A binder for the RNA polymerase sigma factor SigS from Eubacteriales faces a chemically mixed surface. Leucines and aromatic rings lie among lysines, arginines and acidic residues, across both helices and loops. The problem is to cover the oily groups without stranding charged ones away from water or a partner.

Target sequence: MDNILQLYNEIYDEYYKKVFAFFRRDFSYEDSEDLVQQVFMRLWQWLANTYAVKNKKSLIFSIARNVRTDMYRKNMLKFECNELIEELDLCDNSDFTRIAEYKMLISKLSDKERYLLLLSYEGYDSNEIANKLNLNPSTVRTRLQRIRKKIR

Starting minibinder, 75 residues: MSPFLFILILFLPEEKLKKVLKVINKVEKKAEREGKPGDATETMKKVVKEVLKRDKKLGKEVRKILEDQLDFLAS

Predicted structure:
């Protein structure tokens, strides 16, 4: 019990601001505060069921990513509400050449490679990706290296 | 790059992506002019609603891709 509380406080003190900054990329100040509270609630529940933590950073950001994804899903599921859409009155003069070139490179990837890249972009490490895709971590590292060469 | 845009780059065909990018650019420029840049989820909700208005089939496809990949990430 005392070791769990001490570990919780260590992670809180070290990572609170970093987790808050992680949410502020996509959410308001108020929403980010609520999401940080949810992260530390889940951390406590996780620690209460587990006595060992191998990597503090990996743990807290795994929880933070899950909280962020849940919030994205919740917000997208509310999408079909009858909300008024503000009228867009802009002429479209954008040049998307760089994105089109990037899309050409991405189009050469298989579905599995796209999922690997998605998980890597979202900050999952090789062990987490391996578990999610039923692969070995070494295979994940090798494939990501090859993908990055294809799209460099 | 927003996580929503990255998902669309990965999974939406190029010609359809070009149409959605035009809408994304318009929504982002409007938000910038109004001094309300930022919430990526609200921006993408506006984008999907606008795409649905212009091309219902494309808007449904965009919504499905986003929902499917967010479900995958949450699983």
């Amino acid at each position: 019990m005392d070791n769990i509380l001490q570990l919780y406080n260590e992670i809180y003190d070290e990572y609170y601001k970093k987790v808050f900054a992680f949410f502020r990329r996509d959410f308001s100040y108020e929403d980010s505060e609520d999401l940080v509270q949810q992260v530390f609630m889940r951390l406590w529940q996780w620690l209460a069921n587990t006595y060992a933590v191998k990597n503090k950073k990996s743990l807290i950001f795994s929880i933070a990513r899950n909280v962020r994804t849940d919030m994205y899903r919740k917000n997208m599921l509310k999408f079909e509400c009858n909300e008024l859409i503000e009228e867009l009155d802009l002429c479209d003069n954008s040049d998307f050449t760089r994105i089109a070139e990037y899309k050409m490179l991405i189009s050469k990837l298989s579905d599995k490679e796209r999922y690997l890249l998605l998980l890597s972009y979202e900050g999952y490490d090789s062990n987490e990706i391996a578990n999610k895709l039923n692969l070995n971590p070494s295979t994940v590292r090798t494939r990501l290296q090859r993908i990055r060469k294809k799209i460099r | 790059m927003s996580p929503f845009l990255f998902i669309l780059i990965l999974f939406l065909p190029e010609e359809k992506l070009k149409k959605v990018l035009k809408v994304i650019n318009k929504v982002e420029k409007k938000a910038e002019r109004e001094g309300k840049p930022g919430d990526a989820t609200e921006t993408m909700k506006k984008v999907v609603k606008e795409v649905l208005k212009r091309d219902k089939k494309l808007g449904k496809e965009v919504r499905k891709i986003l929902e499917d990949q967010l479900d995958f990430l949450a699983s």

All structures and outcomes here are computed, not measured, with each effect coming from a comparison of predicted interfaces. Every round mutates the best binder so far, called the parent.

Round 1. Can I order Val27 to Tyr without worrying about losing binding?

Result: Yes, predicted binding holds about steady. Val27, in helix 2, only grazes the target's Leu88, and the larger tyrosine finds no lasting partner. The position seems peripheral, and the parent is kept.

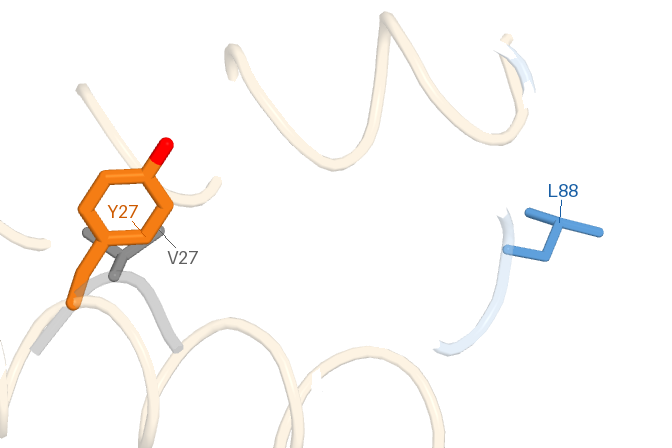
Val27 to Tyr beside target Leu88, with the old side chain gray, the new one orange and target residues blue. In every panel, a dashed line is a polar contact in that particular model; the description keeps to bonds found in a majority of the models.

Round 2. Would you expect Asp39 to Arg to destabilise the complex?

Result: Yes, it is predicted to be strongly destabilised. Asp39 sits in a loop near the target's Asp31, so reversing its charge looks attractive, yet the variant cannot be placed reliably on the target. The contacts do not explain why. Asp39 stays.

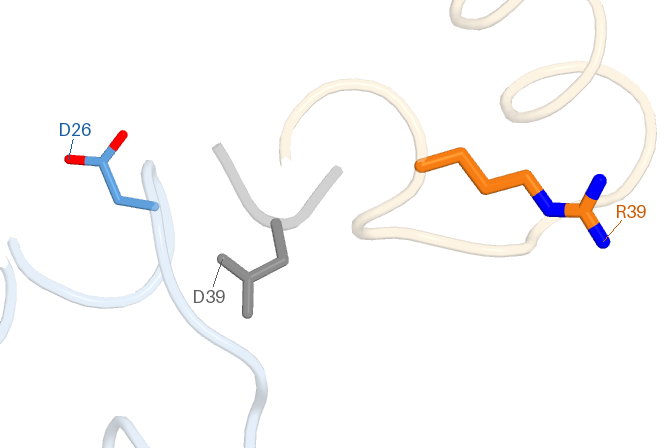
Asp39 to Arg, overlaid on the parent's pose, with target Asp26.

Round 3. What is the net effect on binding of changing Leu10 to Glu?

Result: A large predicted loss. Leu10, in helix 1, nestles against the target's Ile106 and Leu118 and makes a backbone hydrogen bond to its Arg114. With glutamate, no dependable binding mode emerges, plausibly because burying a carboxylate among hydrocarbons is costly. Leu10 stays.

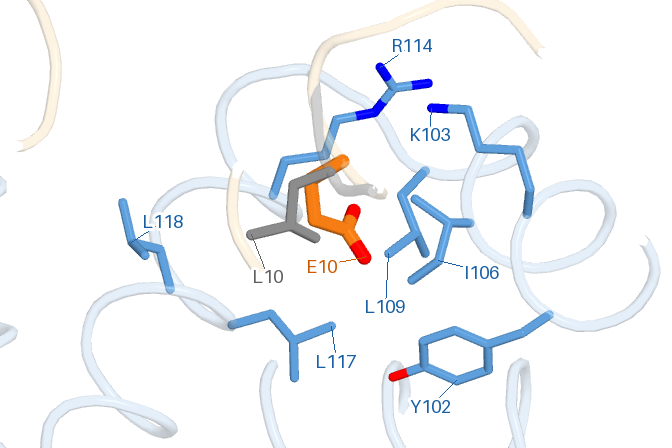
Leu10 to Glu, overlaid on the parent's pose, among target Ile106, Arg114 and Leu118.

Round 4. Can I safely order Lys26 to His together with Glu50 to Val?

Result: No, binding is expected to drop sharply. In the parent, Lys26 in helix 2 lies along the target's Leu88 and Leu90 and hydrogen-bonds to the latter's backbone, while Glu50 in helix 3 also meets that Leu88. The variant's placement is uncertain. Shorter side chains may fail to reach this target loop, but neither mutation can be blamed alone, and neither is kept.

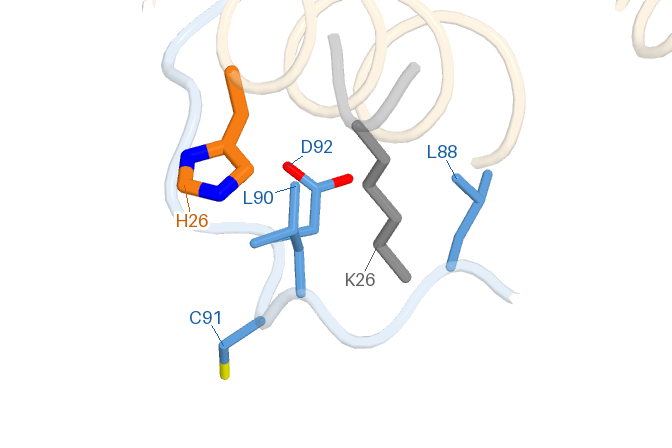
Lys26 to His, overlaid on the parent's pose, near target Leu88 and Leu90.

Round 5. Would you expect Phe6 to Leu plus Asp71 to Glu to destabilise the complex?

Result: Yes, the modelled complex is less stable. Phe6, in helix 1, covers the target's Leu117, Leu118 and Tyr121, whereas leucine misses Leu117. In helix 4, Glu71 keeps the charge of Asp71 but loses its salt bridge to target Arg73. The binder's Phe72 also leaves target Leu118. Either mutation could be responsible, and both are dropped.

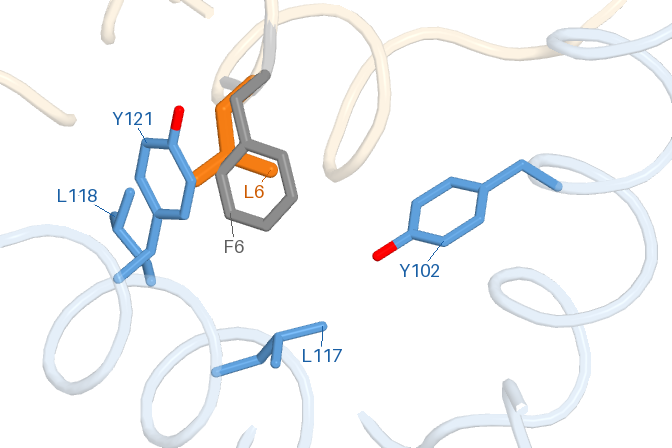
Phe6 to Leu beside target Leu117, Leu118 and Tyr121.

Round 6. What is the net effect of Asn25 to Glu with Ala40 to Ser?

Result: A net loss in predicted binding. Position 25, in helix 2, shifts from the target's Ser94 to its Phe96. In helix 3, Ser40 hydrogen-bonds to target Asp26, which alanine simply touched. Setting a charge against a nonpolar ring may cost more than that bond returns, though the two effects are not separated. The parent stands.

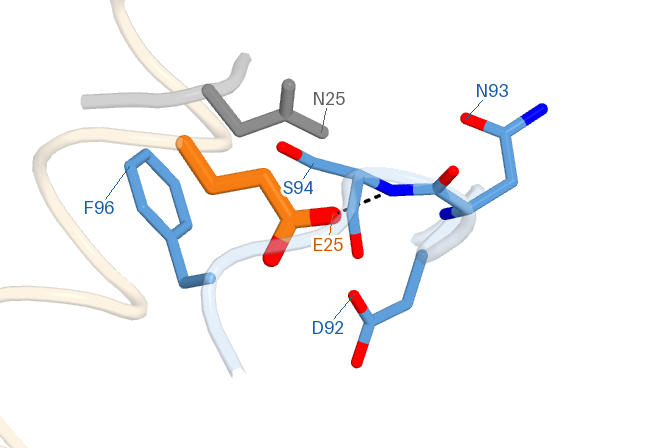
Asn25 to Glu near target Asp92, Ser94 and Phe96.

Round 7. Can I order Phe6 to Ile with Leu21 to Lys without risking binding?

Result: No, predicted binding falls steeply, and no clear docking arrangement remains. The pair removes the ring lying against target Leu117, Leu118 and Tyr121, and puts a charge where Leu21, in helix 2, meets target Phe96 and Ile99. Both could spoil hydrophobic packing, and neither is carried forward.

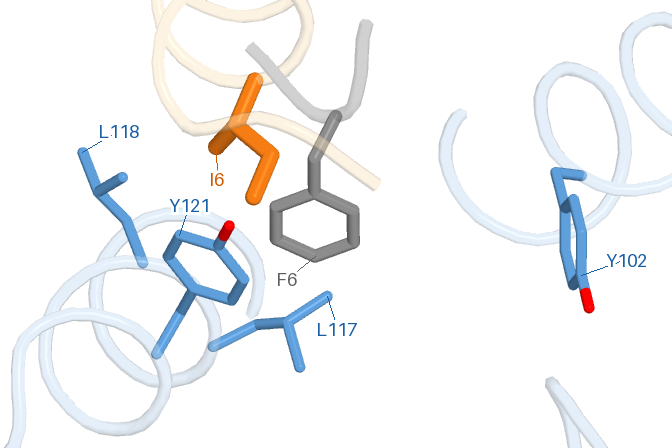
Phe6 to Ile beside target Tyr102, Leu117, Leu118 and Tyr121.

Round 8. Would you expect Ser2 to Asp to destabilise the complex?

Result: Yes, computed stability declines. Either residue in this N-terminal loop only brushes the target's Tyr121, so the local contacts offer no explanation. Farther away, the binder's Phe72 loses touch with target Leu118. Ser2 stays.

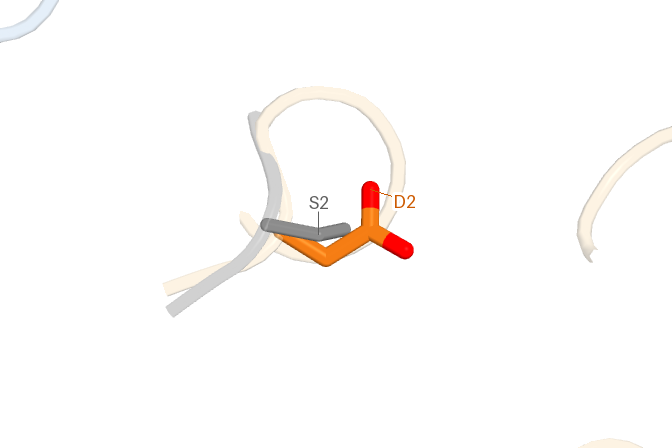
Ser2 to Asp, with no target residue close enough to draw.

Round 9. What is the net effect of Glu14 to Asp with Lys45 to Glu?

Result: A net gain in predicted binding, and this variant becomes the parent. Position 14, in helix 2, rests against the target's Lys103 before and after. Position 45, in helix 3, moves from target Phe79 to Met76, and its new negative charge may suit the target's nearby Lys78. Elsewhere, some contacts form, such as binder Phe11 with target Leu118, and others lapse, such as binder Val48 with target Phe79. This round alone cannot divide the credit.

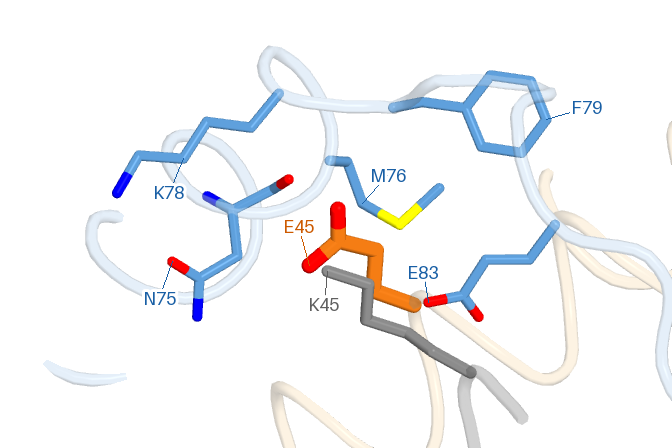
Lys45 to Glu among target Asn75, Met76, Lys78 and Phe79.

Round 10. Can I order Glu45 to Lys, keeping Asp14, without losing binding?

Result: No, a large drop is predicted. The restored lysine lies against target Asn75 instead of Met76, and binder Ala74 loses contact with target Asn66. This reversal isolates position 45 and suggests that glutamate drove the previous gain. Glu45 stays.

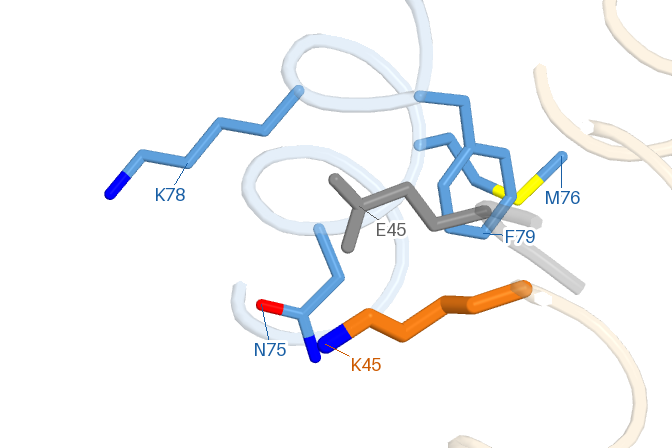
Glu45 to Lys near target Asn75, Met76 and Lys78.

Round 11. Would you expect Arg33 to Gln plus Gln69 to Asp to destabilise the complex?

Result: Yes, severely in the prediction, which yields no trustworthy arrangement. Arg33, in helix 2, has no persistent target partner, but Gln69, in helix 4, leans on target Tyr115 and hydrogen-bonds to it. A shorter, charged aspartate may be unable to do the same, although an effect from position 33 is not excluded. Both mutations are discarded.

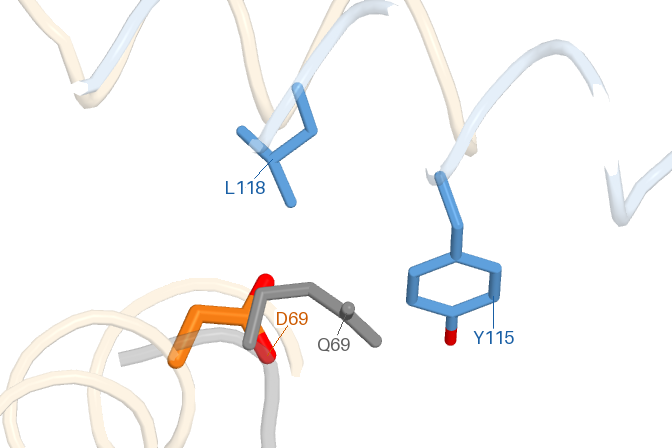
Gln69 to Asp, overlaid on the parent's pose, with target Tyr115 and Leu118.

Round 12. What is the net effect of Leu73 to Ile?

Result: A large loss in computed binding. This helix 4 position still meets the target's Leu118 and Glu122, retains its backbone hydrogen bond to target Tyr124, and even adds target Arg65. Elsewhere, binder Thr41 leaves target Asn75 and binder Lys53 reaches target Leu84. These shifts hardly explain the loss, but isoleucine branches closer to the backbone and may suit the helix less well. Leu73 stays.

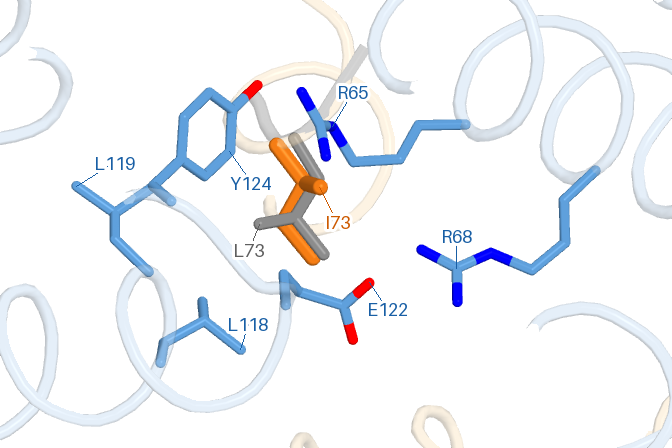
Leu73 to Ile among target Arg65, Leu118, Glu122 and Tyr124.

Round 13. Can I order Leu10 to Lys without worrying about binding?

Result: No, binding is expected to weaken greatly. Leucine fits against the target's Ile106, Arg114 and Leu118, while the lysine variant has no well-defined position on the target. With both charges now failing here, the likely requirement is a nonpolar side chain. The parent is unchanged.

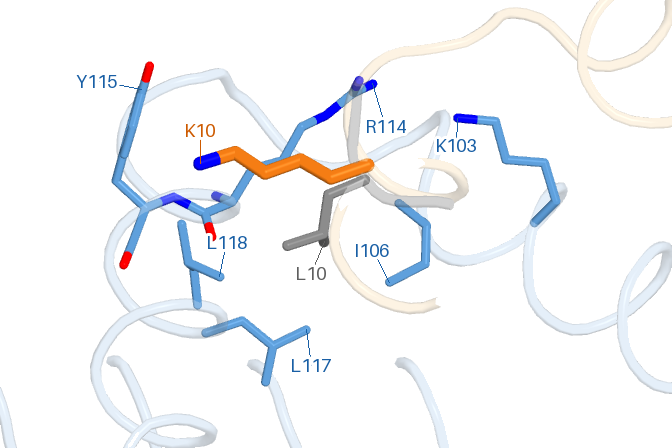
Leu10 to Lys, overlaid on the parent's pose, among target Ile106, Arg114 and Leu118.

Round 14. Would you expect Phe11 to Tyr to destabilise the complex?

Result: Yes, predicted stability falls sharply. Phe11, in helix 1, sits against the target's Arg114, Tyr115 and Leu118, and adding a hydroxyl leaves the docking unresolved. That group may lack room or a hydrogen-bond partner. Phe11 stays.

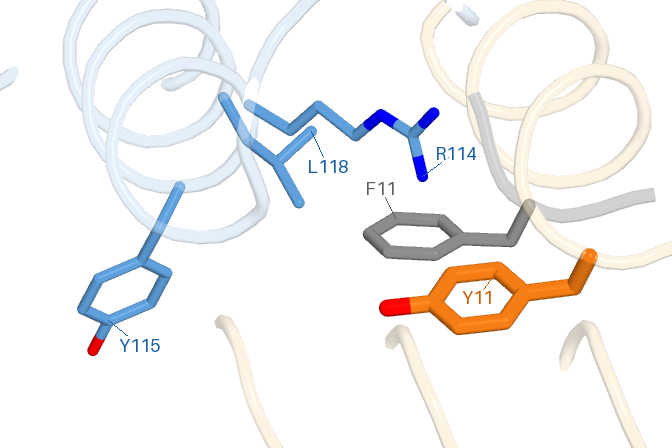
Phe11 to Tyr beside target Arg114, Tyr115 and Leu118.

Round 15. What is the net effect of Met44 to Trp?

Result: A large predicted gain, making this the new parent. Neither side chain at this helix 3 position steadily touches the target, so the benefit seems indirect. The binder's Lys49, Leu70 and Ala74 gain contacts with target Met76, Arg68 and Arg65 respectively, while its Asp39 and Thr41 leave target Phe27 and Tyr72. The bulky indole may adjust how the binder's own helices fit together.

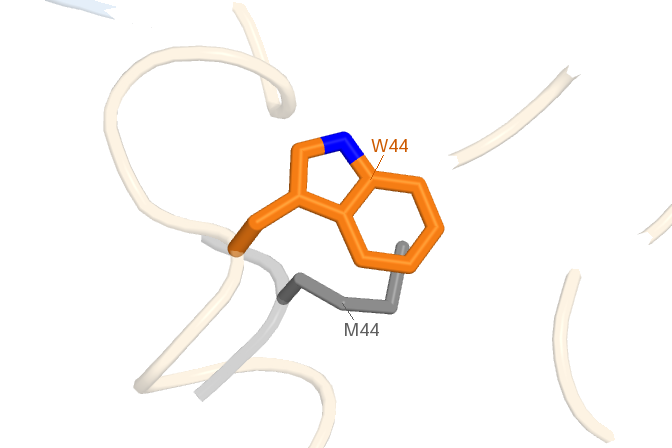
Met44 to Trp, with no target residue near enough to show.

Round 16. Can I order Asp71 to Asn without sacrificing binding?

Result: Yes, binding is predicted to stay about level. The salt bridge from helix 4 to target Arg73 becomes a hydrogen bond, suggesting that a short polar group is enough without the charge. With no clear gain, the parent keeps Asp71.

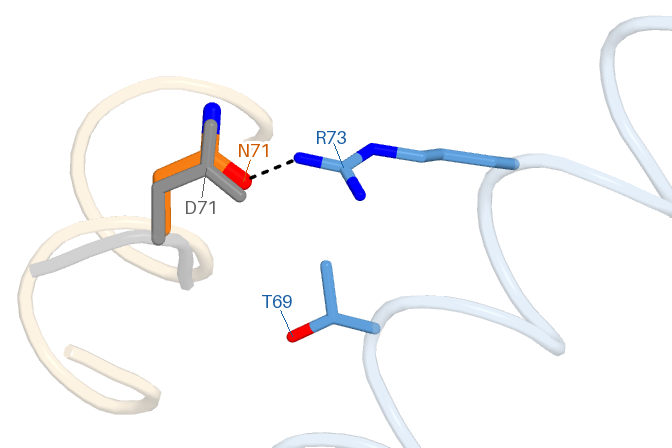
Asp71 to Asn beside target Thr69 and Arg73.

The best design overall comes from round 15 and carries Glu14 to Asp, Met44 to Trp and Lys45 to Glu. Its interface is modelled with confidence, and its predicted binding is far better than that of the starting design.

Final sequence: MSPFLFILILFLPDEKLKKVLKVINKVEKKAEREGKPGDATETWEKVVKEVLKRDKKLGKEVRKILEDQLDFLAS

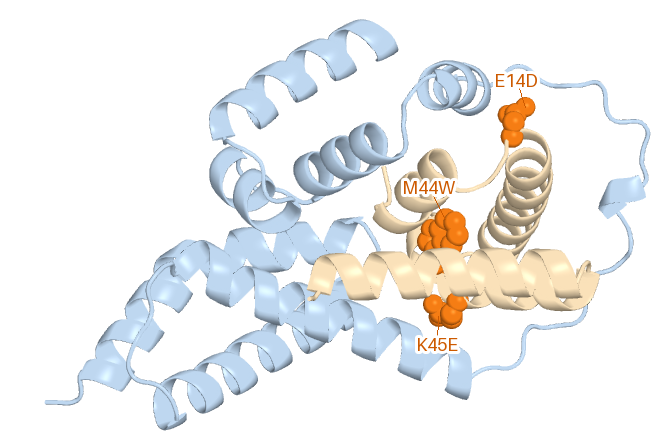
The whole final complex, with the target pale blue, the binder pale orange and the side chains that differ from the start as orange spheres.

For this target, the predictions favor a nonpolar face on binder helix 1, with Phe6, Leu10 and Phe11 gathered around target Leu118. Helix 4 complements it with Phe72 and Leu73, with Gln69 bonded to target Tyr115, and with aspartate or asparagine at position 71 facing target Arg73. In helix 3, they favor glutamate over lysine at position 45 and tryptophan at 44, apparently as internal support.

They disfavor either charge at binder position 10, a hydroxyl on Phe11, isoleucine at 73, arginine at 39 and aspartate at 2. Keeping the binder's Phe6, Leu21 and Gln69 also looks prudent, though each was changed only alongside another mutation.